Scientist: The target is a nucleotidyltransferase from Cyanobacteriota.

Target sequence: MSRDQQSIQDIWNAAQEILSFTAGMDYESLVSDRRTQVAVLYEILIIGEAANRLSPEFRSQRPTVPWKDIIGMRNIVVHQYDQVDTEVVWDVICQDIPELINLIQPLL

Starting binder: SLEPVEKFREALMSFLANNPDDLAVVIERLLDRARRYPGDRETAYDNLEEFIEIAEKQDPDYAEEVKSLVKEIEEEAAAQ

Modelled complex:
Amino acid sequence: MSRDQQSIQDIWNAAQEILSFTAGMDYESLVSDRRTQVAVLYEILIIGEAANRLSPEFRSQRPTVPWKDIIGMRNIVVHQYDQVDTEVVWDVICQDIPELINLIQPLL
Amino acid sequence: SLEPVEKFREALMSFLANNPDDLAVVIERLLDRARRYPGDRETAYDNLEEFIEIAEKQDPDYAEEVKSLVKEIEEEAAAQ
């Protein structure tokens, strides 16, 4: 498996983990579940790092994929003062992750 | 380009340095990921080294436990 293909697999796996952690949750459930909030934050880091490892050639061949947004997925989900921004995390879970999965699935 | 990922990483590391229970969650996810996704092991091990350094400052006994778990995973991988 090439380095670019491994990075795509890493993005896919991280997105699937987020779906698994949050299956059946609503916003109120997420706000009360610190463990899940933190787990999702880590998977977001994995997604950004994996997207960043993709070669410029790989990314340029797929210009309709918003690589910049994937790399910088919600620039600030952790406030400077040790607070998780649960509204941003929720938006990532509900909007960005399903869209990312649809974008990444054809590249597997 | 790289600034958003680096900024997010710095914020997360600062957050974890001040929140030992949250660091433990991240370490647990890294260990589980290393077991479940063989292709991710090298990246997970590199990240674990950084988190273990943070853990050593917070709870050295926990950091030693994590090091033992990493060795256990490495041995399992080598046996496959």

The structures and effects on binding we discuss are computed, so they are presumably reasonable guesses rather than measurements.

What does V5E do to the binder?

Colleague: V5, in the first helix, rests against the target's G48, E49 and I71. With glutamate there, predicted binding is much weaker, so the starting design remains the current lead. The mutant has no reliably predicted placement on the target. A negative charge beside target E49 may be the problem.

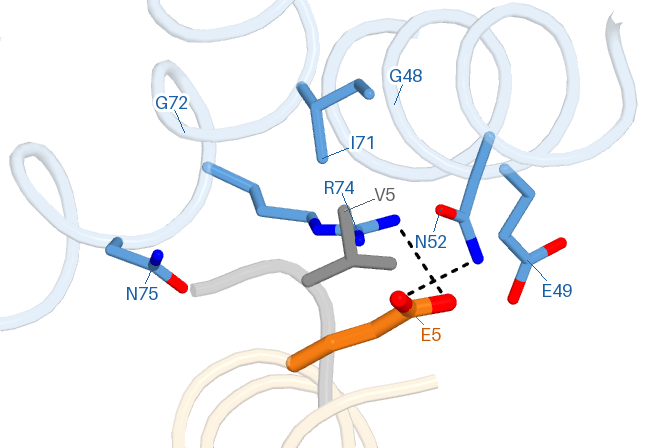
V5E near target G48, E49 and I71, with the old side chain gray, the new one orange and target residues blue. Throughout, dashed lines are the polar contacts of just the one model drawn; only those that persist from model to model count as bonds in the text.

Scientist: What about E3S?

Colleague: Binder E3 sits in the opening loop and makes no lasting contact with the target. The mutant comes out far ahead in the prediction and becomes the current lead. Serine makes no lasting contact either, but binder P4 now meets target D69 and R74, and binder V5 reaches target M73, while binder F8 leaves target V77. The gain may come indirectly, from how the first helix settles.

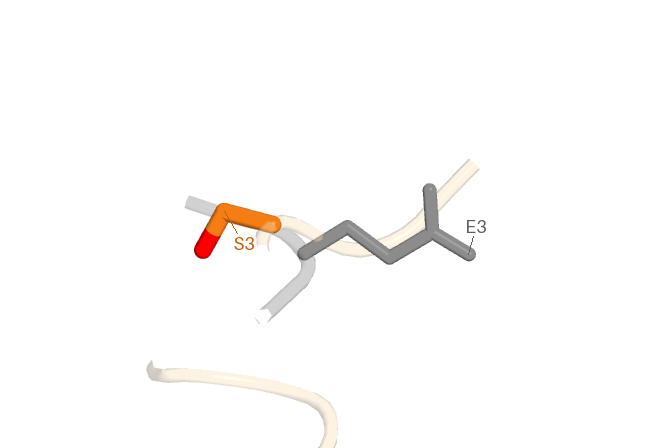
E3S, with no target residue close enough to be drawn.

Scientist: With S3 in place, how does R33H/D40E fare?

Colleague: R33, in the binder's second helix, forms a salt bridge with target E43. D40, in its third, hydrogen-bonds to target Q6 and lies near the like-charged D10. The pair falls far behind in the prediction, and no dependable bound arrangement emerges. A shorter, mostly neutral histidine may suit this acidic patch poorly, or glutamate may approach D10 too closely, but the effects cannot be separated.

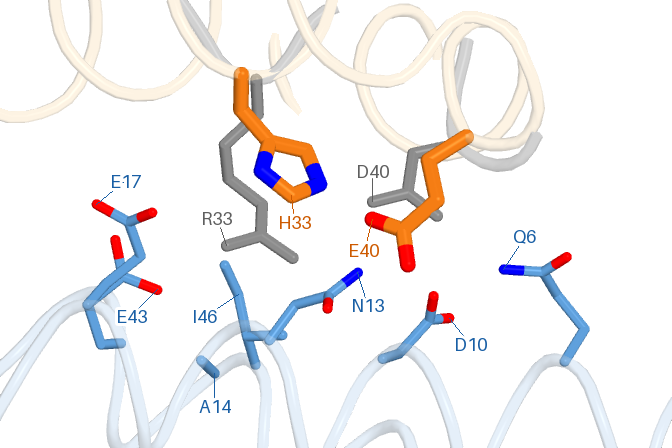
R33H/D40E laid onto the current lead's pose, with target Q6, D10 and E43.

Scientist: And F15M, in the first helix?

Colleague: F15 lies against the target's R34, V78, Q80, Y81, D82 and V84. Predicted binding is stronger with methionine, making E3S/F15M the current lead. M15 keeps target V78 and D82 and picks up V38 and L41, although a few contacts elsewhere drop away. Its flexible chain probably fits these nonpolar side chains better than a rigid ring does.

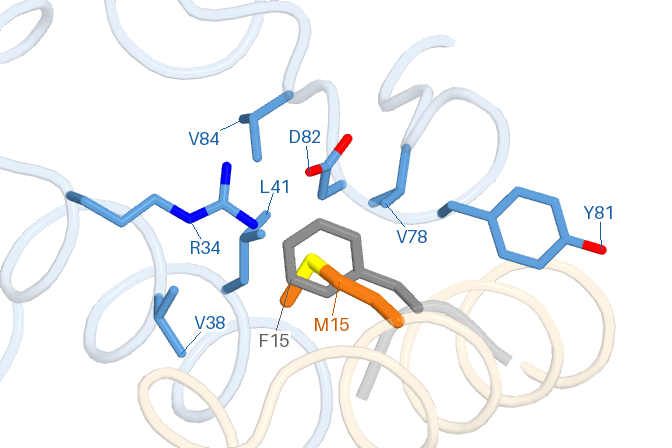
F15M with target V38, L41, V78 and D82.

Scientist: What happens with V26S?

Colleague: V26, in the binder's second helix, leans on the ring of target Y42. This mutant comes out far behind in the prediction. Serine only grazes target V38, and binder R29 loses its salt bridge to target E17, though binder D40 gains a hydrogen bond to target Q6. The likely cost is that a small polar group cannot cover the tyrosine as valine does.

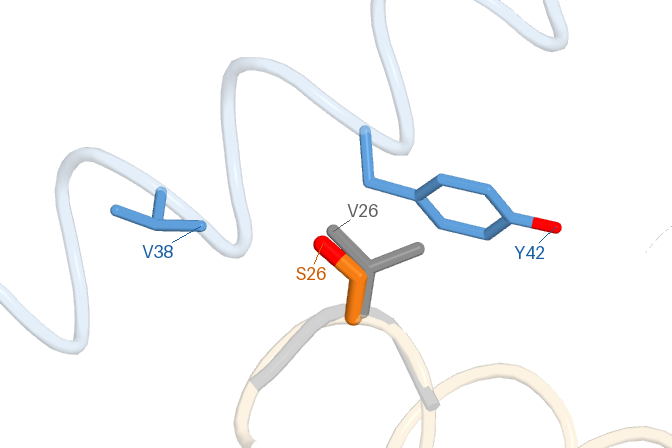
V26S with target V38 and Y42.

Scientist: How about its neighbour, with V25E?

Colleague: V25 nestles among the target's R35, V38 and A39. Predicted binding is weaker with glutamate. E25 stays against R35 and forms a salt bridge with it, but gives up V38 and A39, and the bridge from binder R29 to target E17 goes too. The new charge pair apparently does not repay the lost nonpolar packing.

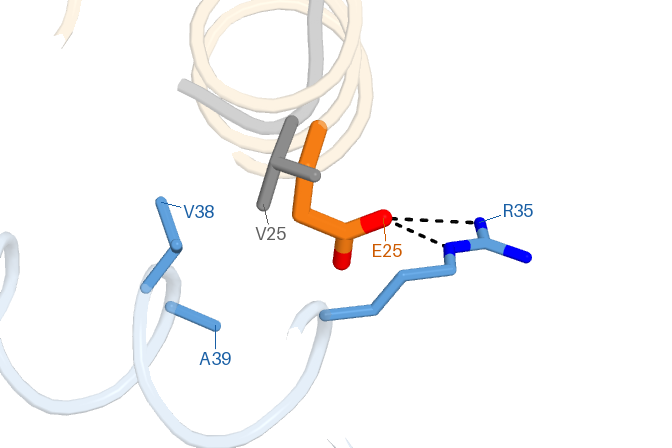
V25E with target R35, V38 and A39.

Scientist: What does R36K do?

Colleague: R36, late in the second helix, pairs with target E17. Predicted binding is about the same, so the current lead stays. Lysine keeps the salt bridge, while binder R33 and Y37 add contacts with target I46 and N13, respectively. Either positive side chain seems able to serve this glutamate.

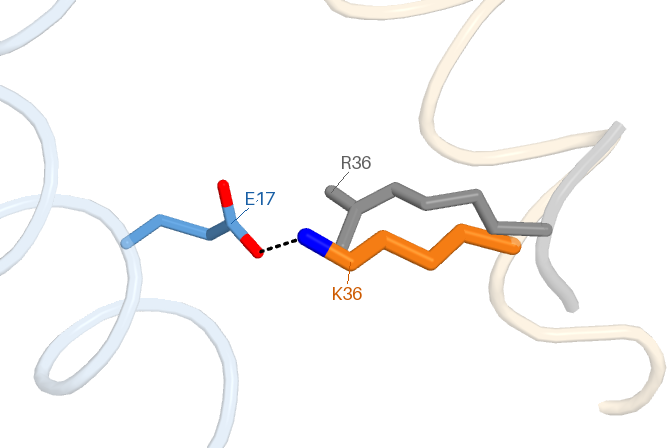
R36K with target E17.

Scientist: And R29W, in the same helix?

Colleague: R29 bridges to the target's E17 and E43 and lies against F21 and A39. The mutant comes out roughly level in the prediction and is not kept. Tryptophan contacts target E17, F21, Y42 and E43, with a hydrogen bond to E43, while binder R33 loses its bridge to that residue. Broader packing may offset the missing charge pairs.

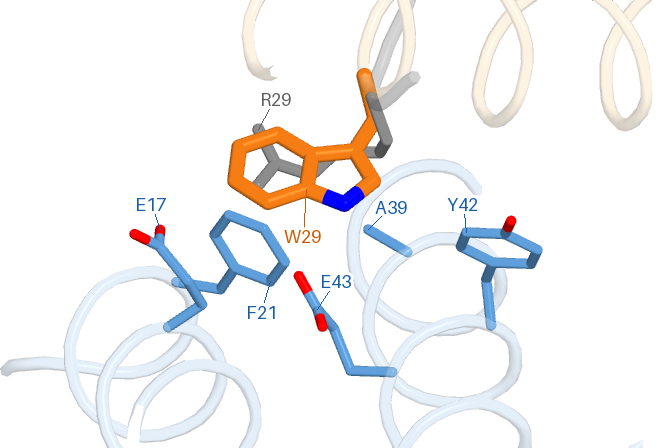
R29W with target E17, F21, A39, Y42 and E43.

Scientist: How does D22L compare?

Colleague: D22, early in the second helix, forms a salt bridge with target R34 and touches V38. Leucine makes predicted binding much weaker. It rests against target R34, R35 and V38 but cannot pair with a charge. Binder V5 and F8 also lose target M73, and binder M15 loses target L41. The aspartate probably helps hold the binder in position beside these arginines.

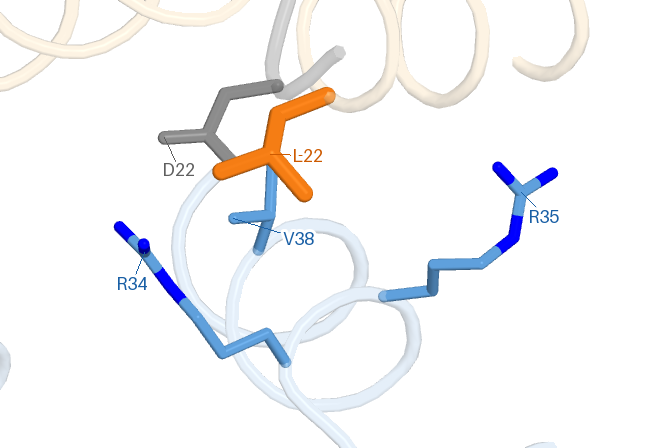
D22L with target R34, R35 and V38.

Scientist: Back in the first helix, what about V5W?

Colleague: In the current lead, V5 touches the target's G48, E49, N52 and M73. There is little change in predicted binding, and valine stays. Tryptophan covers target L45, G48, E49 and M73, and a few contacts appear elsewhere. The site seems to have room for a large nonpolar group without rewarding the bulk.

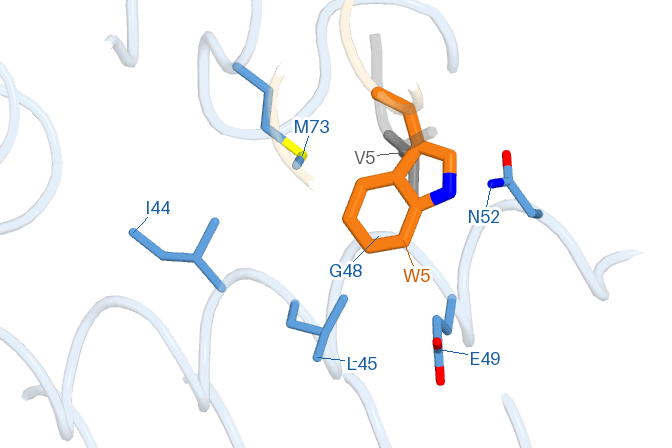
V5W with target L45, G48, E49, N52 and M73.

Scientist: What comes of V25D?

Colleague: This again replaces the valine lying against target R35, V38 and A39, and the mutant lands far behind in the prediction. Like glutamate, aspartate bridges to R35 while losing V38 and A39, and binder R29 separates from target E17. Together, the two acids suggest that this spot needs nonpolar contact more than another salt bridge.

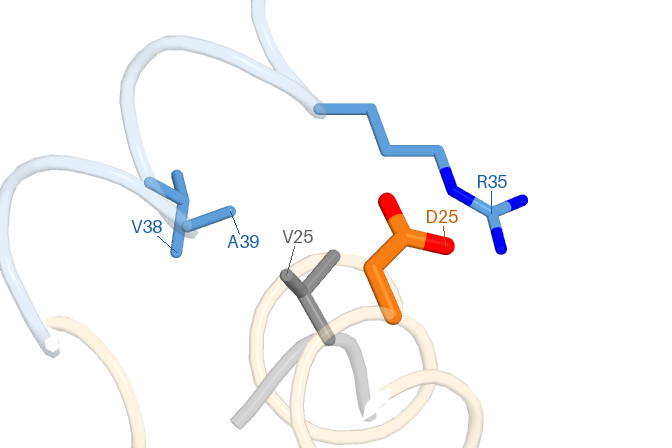
V25D with target R35, V38 and A39.

Scientist: And S14T?

Colleague: S14, in the first helix, has no consistent partner on the target. Predicted binding is essentially unchanged, and the substitution is not carried forward. Both T14 and the neighbouring M15 now touch target Y81, but those contacts may be too peripheral to matter.

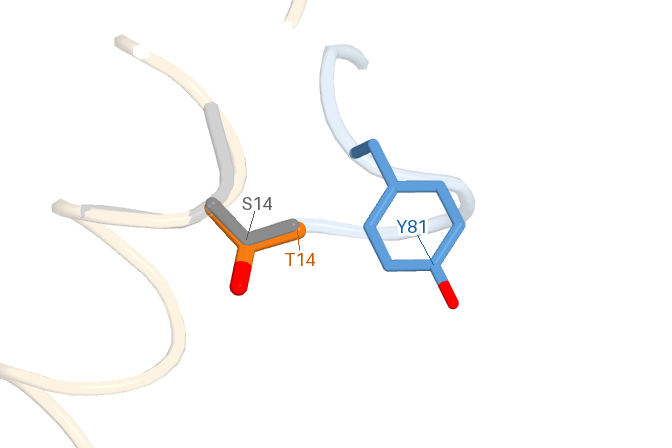
S14T with target Y81.

Scientist: How does the pair S3D/N47E do?

Colleague: Binder S3 just brushes target N52, and N47, in the third helix, is in only faint contact with target Y42. The pair about ties with the current lead in the prediction and is set aside. Each new residue hydrogen-bonds to that same partner, but E47 sits near the negative target E49, and binder R33 loses its bridge to target E43. Gains and costs may cancel.

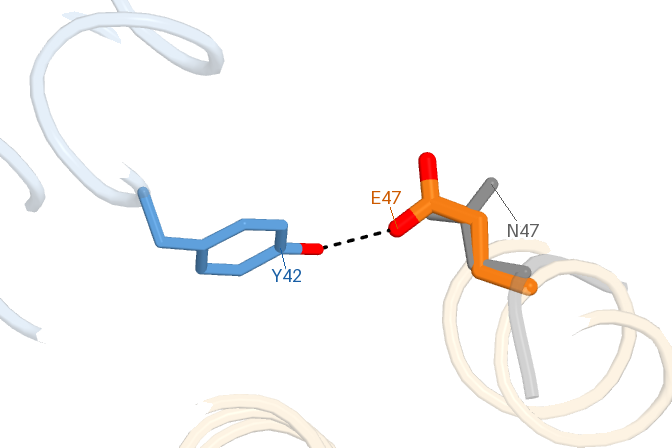
N47E with target Y42.

Scientist: What about L12V?

Colleague: L12, in the first helix, sits against the target's L41, Y42 and L45. Predicted binding holds about steady, and leucine stays. The shorter valine keeps only L45, and binder M15 loses target V78, while binder Y37 and D40 gain contacts with target N13 and Q6. The contacts do not clearly explain why the lost packing costs so little.

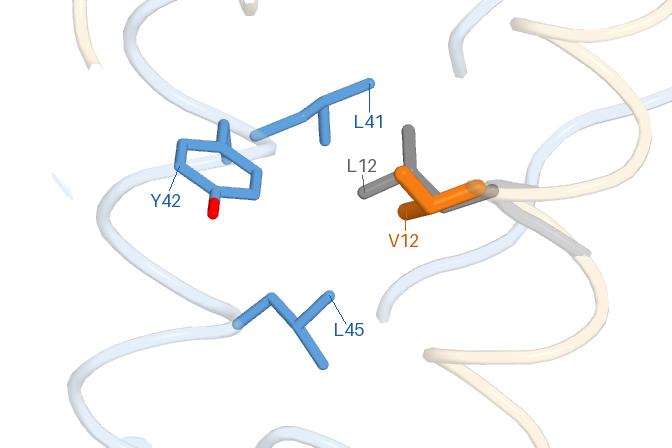
L12V with target L41, Y42 and L45.

Scientist: What does V5E do in the E3S/F15M background?

Colleague: Here the valine contacts target G48, E49, N52 and M73. The mutant comes out behind in the prediction. Glutamate hydrogen-bonds to target N52 and bridges to R74, but leaves the other partners. Binder P4, F8 and M15 also lose target R74, M73 and V78, respectively. Both V5E mutants and V5W fit a preference for a nonpolar side chain here.

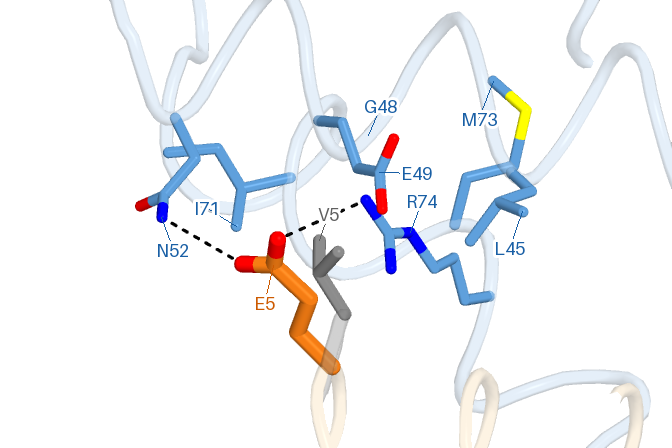
V5E with target G48, E49, N52, M73 and R74.

Scientist: How does R29N fare?

Colleague: It removes the arginine that pairs with target E17 and E43 and touches F21 and A39. Predicted binding is much the same, leaving the current lead in place. Asparagine only skims F21 and A39, so the arginine's salt bridges appear dispensable. That also makes the lost E17 bridge an unlikely explanation for the results at binder positions 25 and 26.

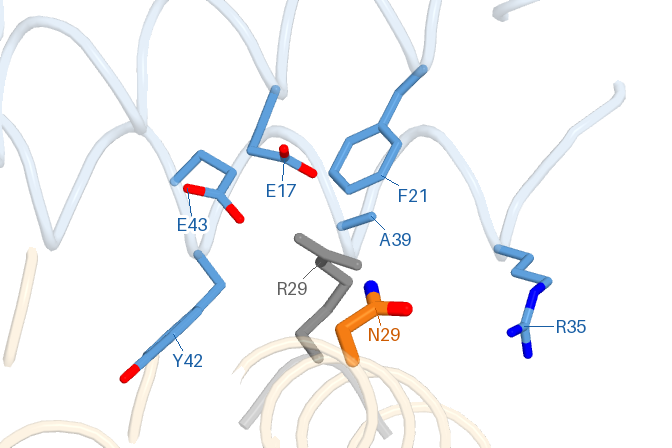
R29N with target E17, F21, A39 and E43.

Scientist: And F8Y/R9E, in the first helix?

Colleague: F8 sits among the target's nonpolar L41, I44, L45, M73 and I76. R9 lies along target L45 and bridges to E49. Together the substitutions give weaker predicted binding. Y8 hydrogen-bonds to the backbone of L41 and keeps most of the packing, though both it and binder V5 lose M73. E9 still touches L45 but now faces E49 with a like charge. That repulsion is a plausible cause, but the added hydroxyl could also contribute.

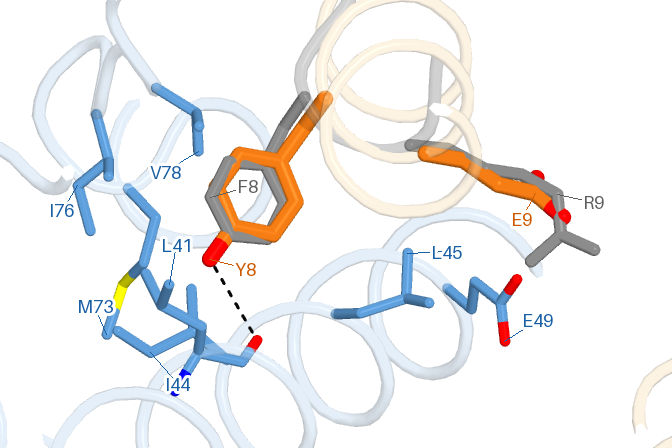
F8Y/R9E with target L41, I44, L45, E49, M73 and I76.

Scientist: What happens with A11V/L30I?

Colleague: A11, in the first helix, scarcely reaches target V78, and L30, in the second, rests on target Y42. The mutant is neither clearly ahead nor behind in the prediction and is not kept. V11 brushes target V78, Q80 and Y81, and I30 stays on Y42, while binder V5 and F8 lose target M73 and I76, respectively. Both new side chains seem to do much what the old ones do.

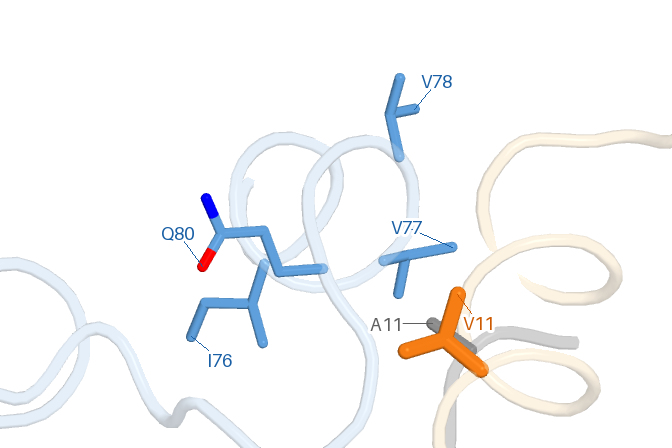
A11V with target I76, V77, V78 and Q80.

Scientist: How about R29I/L30D?

Colleague: R29 has its bridges to target E17 and E43 and its contacts with F21 and A39, while L30 lies on target Y42. This mutant comes out ahead in the prediction and becomes the current lead. I29 fits against F21, A39 and Y42, and D30 hydrogen-bonds to Y42 while still resting on it. Binder R33 also gains target I46, and binder Y37 gains target N13. Combining nonpolar cover with a polar partner probably suits the tyrosine, although neither substitution can be credited alone.

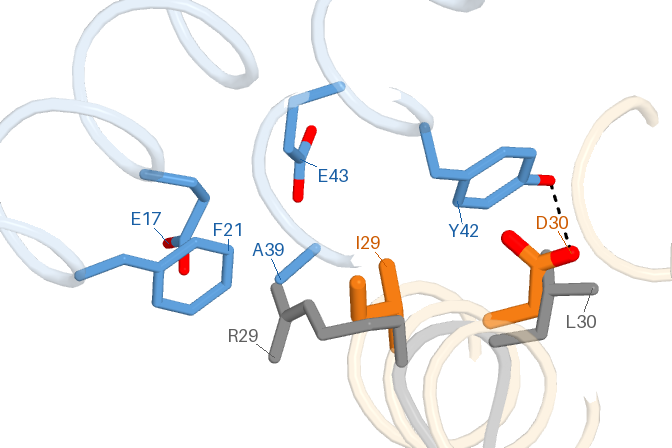
R29I/L30D with target E17, F21, A39, Y42 and E43.

Scientist: Which design is best overall?

Colleague: It is E3S/F15M/R29I/L30D, with a confidently modelled interface and much stronger predicted binding than the start.

Its sequence is: SLSPVEKFREALMSMLANNPDDLAVVIEIDLDRARRYPGDRETAYDNLEEFIEIAEKQDPDYAEEVKSLVKEIEEEAAAQ

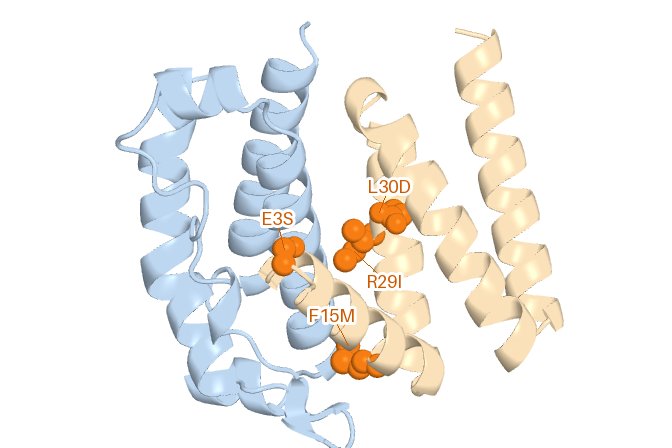
The whole final complex, with the target pale blue, the binder pale orange and the E3S/F15M/R29I/L30D side chains as orange spheres.

Scientist: So what does this target want from a binder?

Colleague: The predictions favor a nonpolar core flanked by matching charges. On the binder's first helix, V5, F8, L12 and M15 cover the target surface around L41, L45 and M73. Methionine is preferred to phenylalanine at 15, while positions 5 and 12 tolerate some change in size. Just before that helix, serine is much preferred to glutamate at 3, apparently indirectly.

On the second helix, they favor small nonpolar side chains at 25 and 26, against target V38, A39 and Y42, and isoleucine at 29 together with aspartate at 30 around that tyrosine. Along the edges, they favor an acid at binder position 22 for target R34, and probably positive residues at 9 and 36 for target E49 and E17.

They disfavor acids at binder positions 5 and 25, even where a salt bridge forms, as well as serine at 26, leucine at 22, and the pairs R33H/D40E and F8Y/R9E.